Substitutions in a nanobody designed against a BrnT family toxin

The surface this nanobody covers on its target, a BrnT family toxin from Actinomycetes, is a stretch of beta strands with adjoining loops and a helix near the C terminus. The strands offer a mix of nonpolar and charged side chains, while the helix is largely polar. The nanobody's three binding loops, the CDRs, lie over the strands and loops, and part of its framework meets the helix.

Target sequence: MGFEWPDWAIAHLVGVEPSEVRQVLAASRRWPRPAFDGQVAVLTVWGRTTAGRPLIVVTRQRDDWTWVIIGARALRAEELAQFEEWESGNTA

Starting nanobody: QLQLVESGGGLVQAGGSMRLSCAASGSISNYAMGWHRQAPGKQRELVAAIHDGFTIYDDSVKGRFTISRDNTKNTVYLQMNSLKVEDTAVYYCAREASLLTGYNYWGQGTQVTVSS

Predicted structure:
Amino acid sequence: MGFEWPDWAIAHLVGVEPSEVRQVLAASRRWPRPAFDGQVAVLTVWGRTTAGRPLIVVTRQRDDWTWVIIGARALRAEELAQFEEWESGNTA
Amino acid sequence: QLQLVESGGGLVQAGGSMRLSCAASGSISNYAMGWHRQAPGKQRELVAAIHDGFTIYDDSVKGRFTISRDNTKNTVYLQMNSLKVEDTAVYYCAREASLLTGYNYWGQGTQVTVSS
């Protein structure tokens, strides 16, 4: 599985650095979650950077082997609570 | 301002079926619509969503729940079959927003209680 970063997607990184997105996408513990981003079906990837920072990365499938990064941001408070619930269930 | 009003909840025995409805005060035809639920002591989670014939489901409800919509009635439905005690929750209808910049419009919720 490969991730492509179009130039315009860097502008959609909200308060996060490209290196942080790469850390989340490379992490061994990731929570892939399908969702709608507005009208578009996407795959979100929830995970932590190496510094422990919890992010949501929004991706969409281009073809069988390629996912395009749409954008990313830190988890909001409600999302963080959901993520921590998932982490405790998978770690315990 | 858009209002979403859920109905159809109540008490049901495990193994039973129930259909929830969400009536919107305005057109929903150009929007993804979803059902989320919040069980006691847990965070709200996406159950199912639909746009333009595409559907997504949480793994815990696949094969048991079906989301549908009737754009002429501005209504979204959730058919719930083979109900389990763990499906007990308040179910919320939502108009799904941009994940990066937006916030959903939420209904007030309808209680579903599944007894063993």
């Amino acid at each position: 599985m490969g991730f492509e970063w179009p130039d315009w997607a860097i502008a959609h990184l909200v308060g996060v650095e490209p290196s942080e997105v790469r850390q989340v996408l490379a992490a061994s513990r990731r929570w892939p979650r399908p969702a709608f981003d507005g009208q578009v079906a996407v795959l979100t990837v929830w995970g932590r950077t190496t510094a422990g920072r919890p992010l949501i990365v929004v991706t969409r499938q281009r073809d069988d082997w390629t996912w395009v990064i749409i954008g990313a941001r830190a988890l909001r408070a409600e999302e963080l609570a959901q993520f921590e619930e998932w982490e405790s269930g998978n770690t315990a | 301002q858009l209002q979403l009003v859920e109905s159809g909840g109540g008490l049901v025995q495990a193994g039973g079926s129930m259909r929830l409805s969400c009536a919107a005060s305005g057109s929903i035809s150009n929007y993804a619509m979803g059902w989320h639920r919040q069980a006691p002591g847990k965070q709200r989670e996406l159950v199912a969503a639909i746009h333009d014939g595409f559907t997504i489901y949480d793994d815990s409800v696949k094969g048991r729940f079906t989301i549908s919509r009737d754009n002429t009635k501005n209504t979204v439905y959730l058919q719930m079959n083979s109900l389990k005690v763990e499906d007990t929750a308040v179910y919320y209808c939502a108009r799904e927003a941009s994940l990066l910049t937006g916030y959903n419009y939420w209904g007030q919720g309808t209680q579903v209680t599944v007894s063993s």

All structures and effects here come from computational prediction, and none is confirmed by experiment. Each variant is compared with the baseline, the best design up to that point. Residues are numbered sequentially along each chain, without an antibody numbering scheme.

What does Glu96Tyr do in the binder's CDR3? It brings a large predicted loss. The glutamate only grazes target Gly38, and the tyrosine variant cannot be placed on the target with confidence. So faint a starting contact does little to explain the drop.

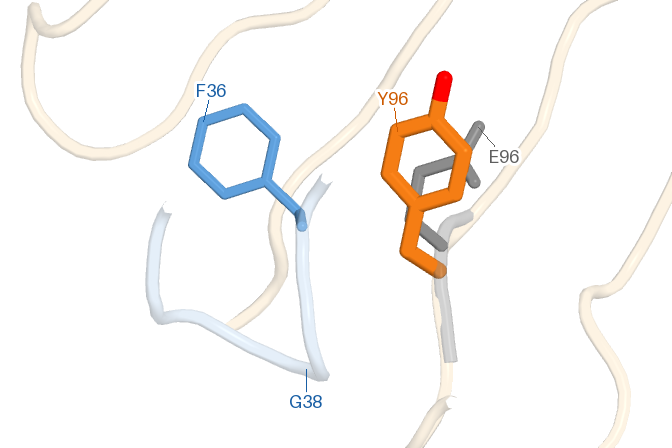
Glu96Tyr near target Phe36 and Gly38, with the old side chain in gray, the new one in orange and target residues in blue. Here and below, any dashes link polar atoms that lie close in one sampled model; the text counts only contacts that most of the models share.

How does His51Phe fare in CDR2? It ranks far lower. The histidine rests against target Phe36 and Gln39, whereas the variant has no reliable pose. Phenylalanine keeps a flat ring but is larger and lacks nitrogen atoms, so histidine's size or polarity may matter here.

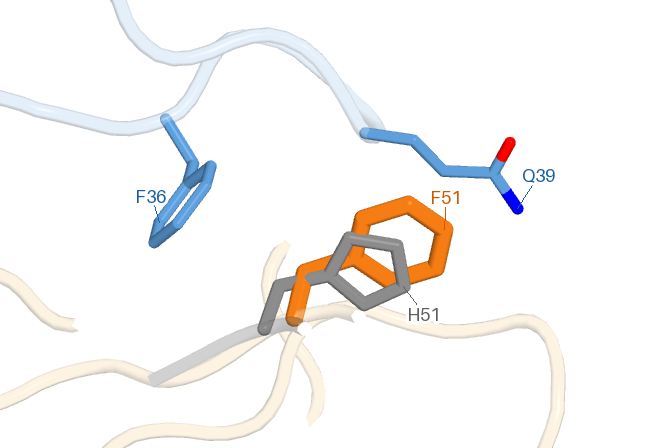
His51Phe with target Phe36 and Gln39.

What about Ala32Ser in CDR1? Predicted binding is sharply reduced. Alanine's methyl group sits against target Phe36, and with serine the placement of the nanobody becomes uncertain. A hydroxyl may be costly to bury beside that nonpolar ring.

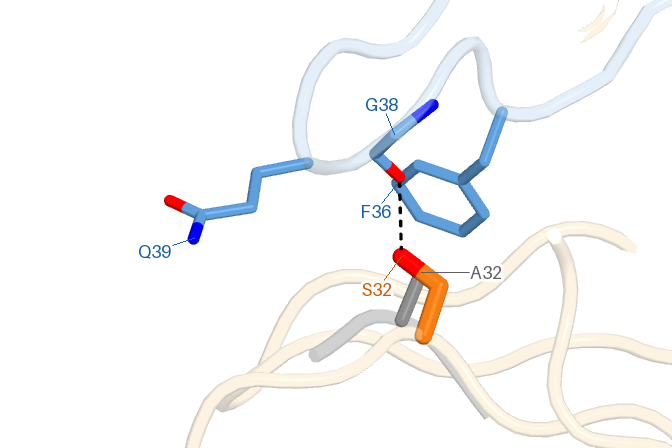
Ala32Ser beside target Phe36, Gly38 and Gln39.

Where does Ile50His, in CDR2, rank? It ranks higher and becomes the baseline. Both isoleucine and histidine make only glancing contact with target Phe36, so the contacts leave this gain unexplained. An indirect effect on the loop is one possibility.

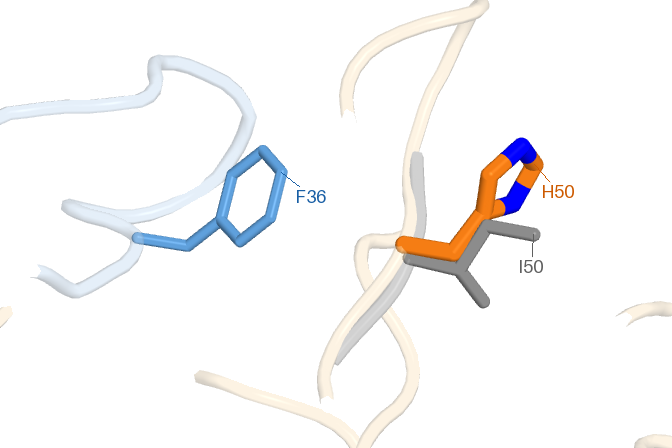
Ile50His with target Phe36.

What follows from Ile56Val in the binder's CDR2? It is expected to reduce affinity. Valine, one carbon smaller, still meets target Pro34, Ala35 and Phe36, but binder Phe54 loses its contact with Phe36. Binder Gln43 and Leu46 pick up contacts with target Glu78 and Ala35, respectively, which suggests that the nanobody settles into a somewhat different, less favorable position.

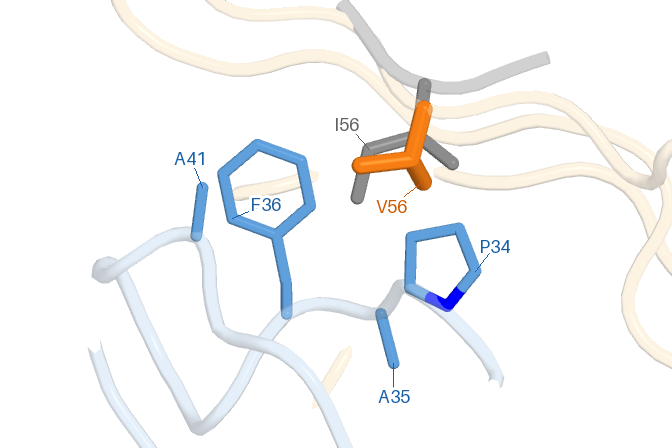
Ile56Val against target Pro34, Ala35, Phe36 and Ala41.

How does CDR3 respond to Thr101Asp? The variant is a far poorer predicted binder. Threonine just brushes target Arg76, and although an aspartate might in principle pair with that arginine, no convincing complex emerges. Placing opposite charges near each other does not guarantee a salt bridge.

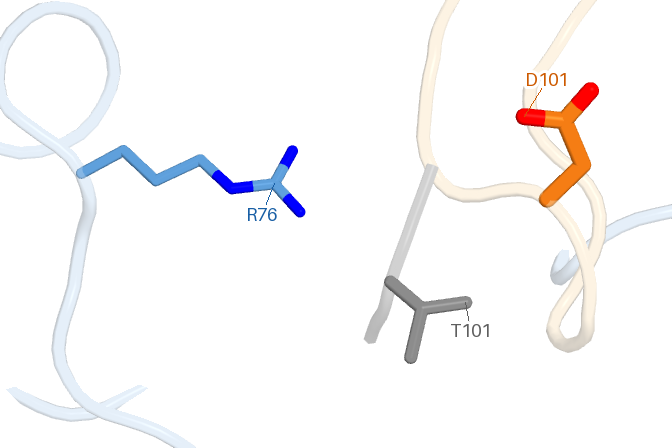
Thr101Asp laid onto the baseline's pose, near target Arg76.

What happens with Leu99Asp in the same loop? The predicted loss is large. Leucine nestles among target Ala35, Phe36, Asp37 and Val58, while its backbone hydrogen bonds to target Asp37 and Arg73. The variant has no dependable pose, plausibly because it puts a negative charge into a largely nonpolar site next to another aspartate.

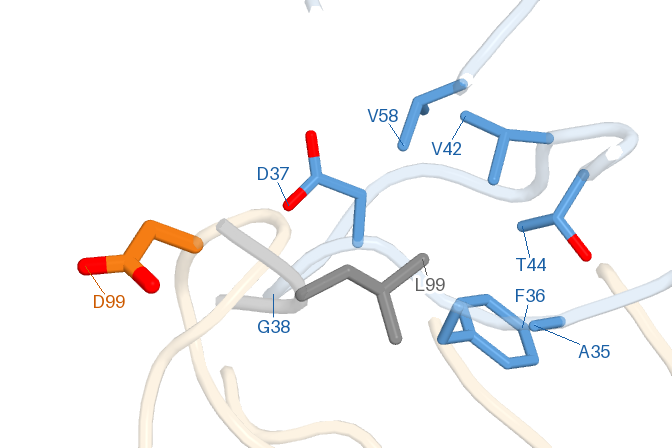
Leu99Asp laid onto the baseline's pose, among target residues including Phe36, Asp37 and Val58.

What is the effect of Asn30Phe in CDR1? Predicted binding is essentially unchanged, and the baseline keeps asparagine. Both residues hydrogen bond to target Gln39 through their backbone, which probably explains why such different side chains do about equally well.

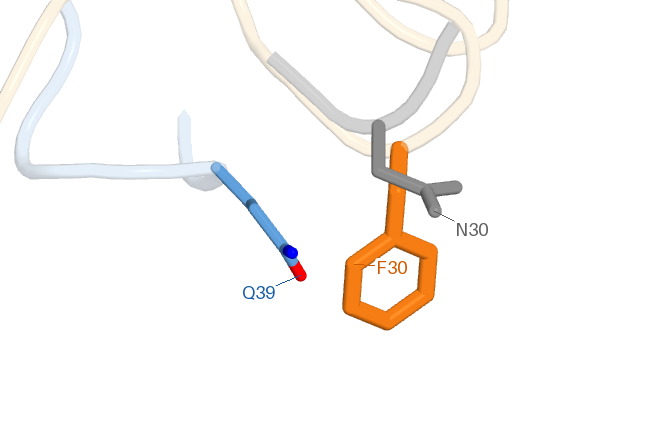
Asn30Phe with target Gln39.

How does Leu99Ile compare? It gives a predicted gain and joins His50 in the baseline. Isoleucine keeps the packing against target Phe36, Asp37 and Val58 and the backbone hydrogen bonds to Asp37 and Arg73, while giving up the contact with Ala35. No new contact accounts for the gain, though branching closer to the backbone may suit the shape of the site.

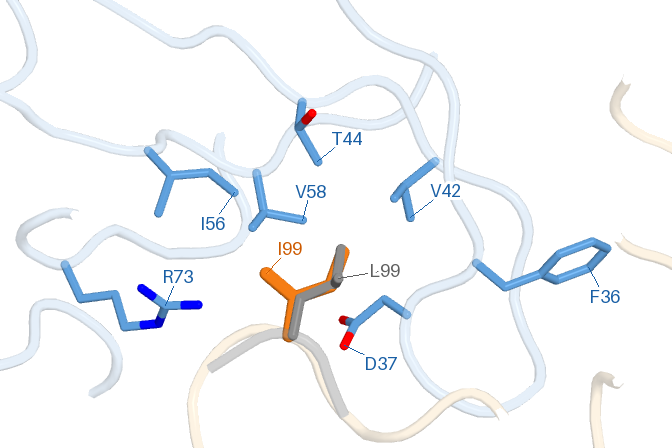
Leu99Ile among target residues including Phe36, Asp37, Val58 and Arg73.

What does Leu100Tyr do one position along? It is expected to reduce affinity greatly. Leucine lies against target Val58, Gly71 and Ala72, a patch of small nonpolar residues, and the tyrosine variant finds no well-defined position on the target. Its long, rigid side chain may not fit where leucine does.

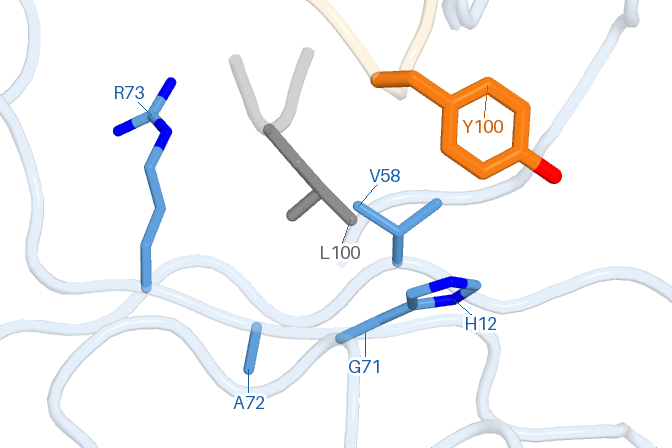
Leu100Tyr laid onto the baseline's pose, with target His12, Val58, Gly71, Ala72 and Arg73.

Where does Ile99Val land? It ranks lower. Valine retains the backbone hydrogen bonds and the packing on target Asp37 and Val58, but trades target Phe36 for Thr44. Nearby, binder Ala97 loses its backbone hydrogen bond to target Gly38, while binder Leu100 gains one to target Arg73. The shorter side chain seems unable to span the site without shifting the loop.

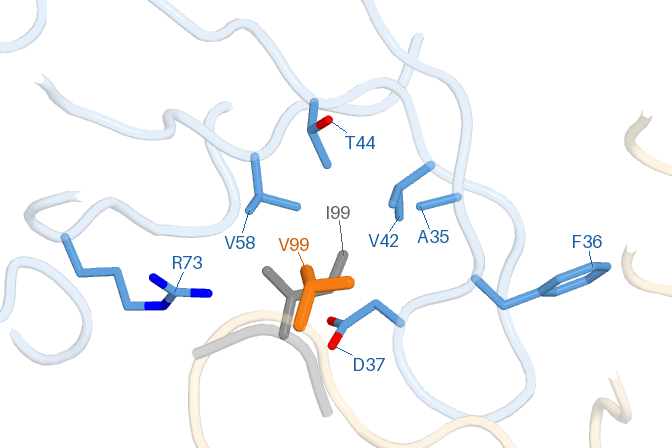
Ile99Val with target residues including Phe36, Asp37, Thr44 and Val58.

What comes of Ala32Trp? This is a much poorer predicted binder. The largest side chain replaces a methyl group that touches target Phe36, and the complex is no longer modelled with confidence. Crowding is a likely cause, and together with the serine result it suggests a tight, nonpolar space.

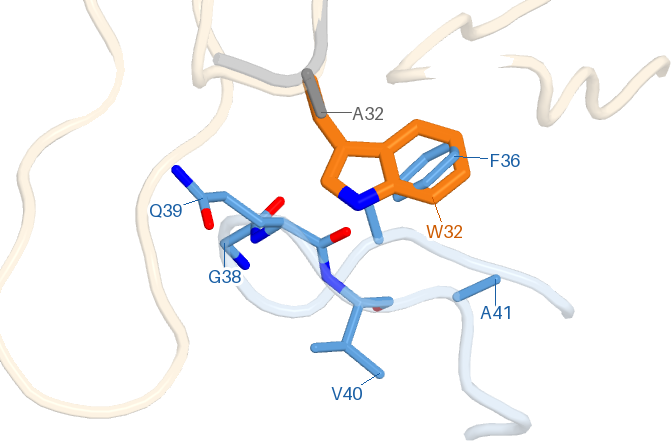
Ala32Trp laid onto the baseline's pose, near target Phe36, Gly38, Gln39, Val40 and Ala41.

How does Tyr103Ala in CDR3 affect the design? Predicted binding is reduced. Tyrosine leans on target Arg76, whereas alanine makes no consistent contact with the target. Aromatic rings often pair well with arginine, and a methyl group is probably too short to stand in.

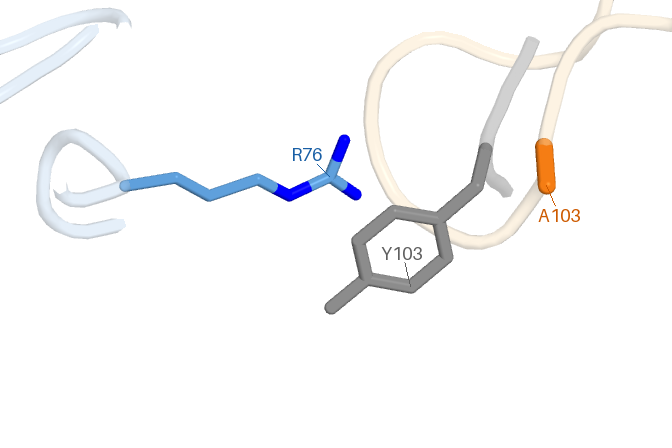
Tyr103Ala with target Arg76.

What about His51Leu? It produces a large predicted loss. Leucine still touches target Phe36 and Gln39, although framework Lys42 of the binder loses its contact with target Glu85. The local contacts do not explain the result, but since leucine and phenylalanine both do badly, histidine's compact, polar ring may be what suits this spot.

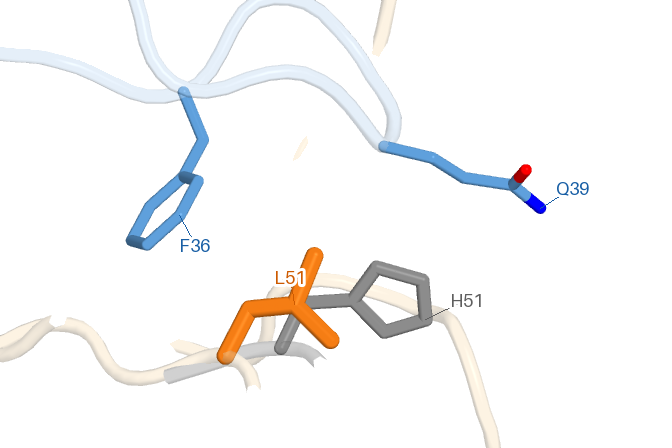
His51Leu beside target Phe36 and Gln39.

How does Ile99Arg fare? It ranks far below the baseline. Isoleucine's fit against target Phe36, Asp37 and Val58 gives way to an uncertain pose, even though arginine could in principle pair with Asp37. With both charges disfavored at this position, the site appears to prefer a hydrocarbon side chain.

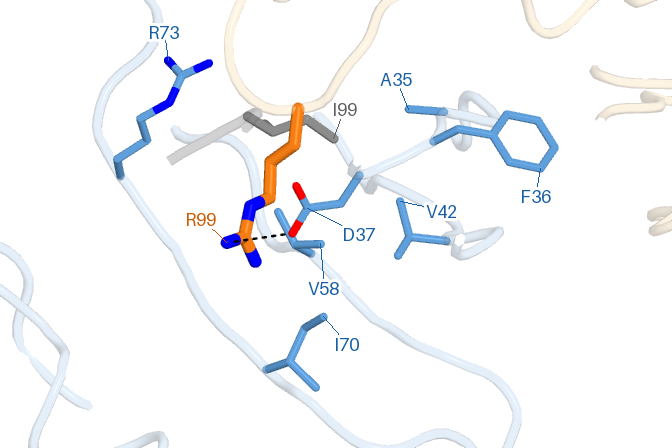
Ile99Arg among target residues including Phe36, Asp37, Val58 and Arg73.

What does Glu96Tyr do on the present baseline? Predicted binding is greatly improved, and the substitution is carried forward. Glutamate only skims target Phe36 and Gly38, while tyrosine packs against Phe36, plausibly a better partner for that ring than a carboxylate. Yet the same substitution causes a large loss in the starting design, so this chemistry cannot be the whole story. The backgrounds differ by Ile50His and Leu99Ile, and the comparison cannot say whether one or both make the difference.

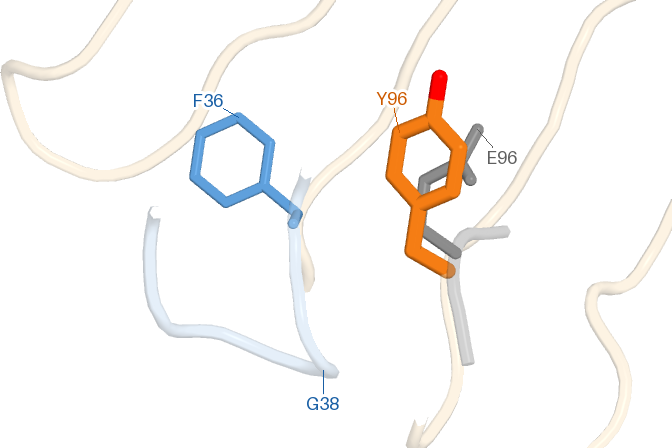
Glu96Tyr with target Phe36 and Gly38.

What is the result of Phe54Val in CDR2? The variant ranks about the same, so phenylalanine stays. Valine gives up the contact with target Ala41 but still reaches target Phe36, suggesting that a smaller nonpolar group is enough here.

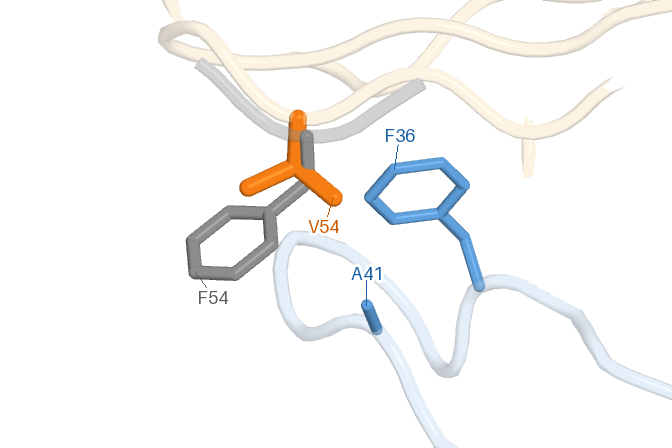
Phe54Val beside target Phe36 and Ala41.

How does Leu100Tyr behave with binder Tyr96 in place? It again brings a large predicted loss. Leucine's packing on target Val58, Gly71 and Ala72 is replaced by a pose too uncertain to interpret. A similar result in both backgrounds points to a local mismatch with tyrosine.

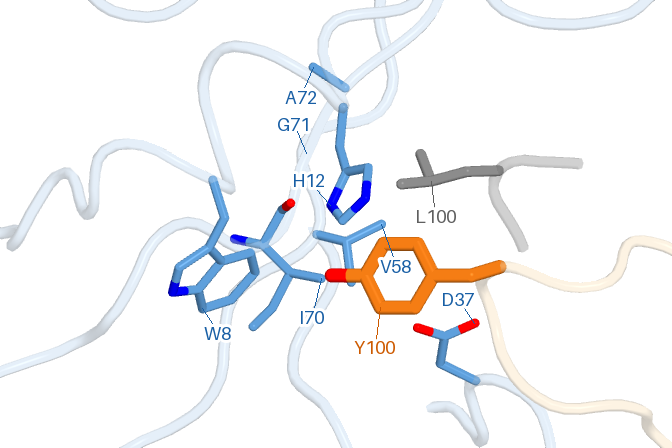
Leu100Tyr laid onto the baseline's pose, with target residues including Trp8, His12, Val58, Gly71 and Ala72.

The best design overall combines Ile50His, Glu96Tyr and Leu99Ile. It ranks far higher than the starting nanobody, and its interface is predicted with confidence.

Final sequence: QLQLVESGGGLVQAGGSMRLSCAASGSISNYAMGWHRQAPGKQRELVAAHHDGFTIYDDSVKGRFTISRDNTKNTVYLQMNSLKVEDTAVYYCARYASILTGYNYWGQGTQVTVSS

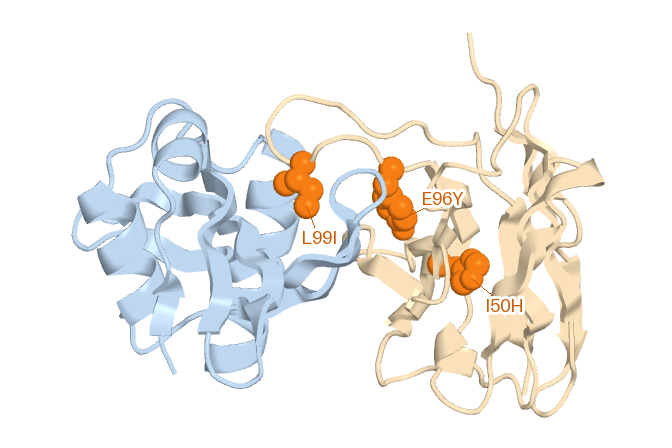
The whole final complex, with the target in pale blue, the binder in pale orange and the side chains that differ from the start as orange spheres.

Above all, the predictions favor a binder that surrounds target Phe36. Binder Ala32, Ala49, His51, Phe54, Ile56, Tyr96 and Ile99 all touch it, and several of these positions are selective. Position 32 favors a small nonpolar alanine, 51 favors histidine over leucine or phenylalanine, and 56 favors isoleucine over valine. At 99, isoleucine leads leucine and valine, with charged residues far behind. Histidine is preferred to isoleucine at 50 for reasons that remain unclear, and tyrosine at 96 helps in the background that carries His50 and Ile99.

Around that center, the predictions favor leucine at binder position 100 against target Val58, Gly71 and Ala72, and tyrosine at 103 against target Arg76. The CDR3 backbone hydrogen bonds to target Asp37, Gly38, Arg73 and Arg76. Framework Lys42, Gln43 and Arg44 meet the target's helix, including a salt bridge from Arg44 to target Glu78, though no variant tests these positions. Binder positions 30 and 54 tolerate the substitutions tried. The changes to avoid, by these predictions, are a charge at 99, aspartate at 101, tyrosine at 100, a nonpolar replacement for His51, and added bulk or polarity at 32.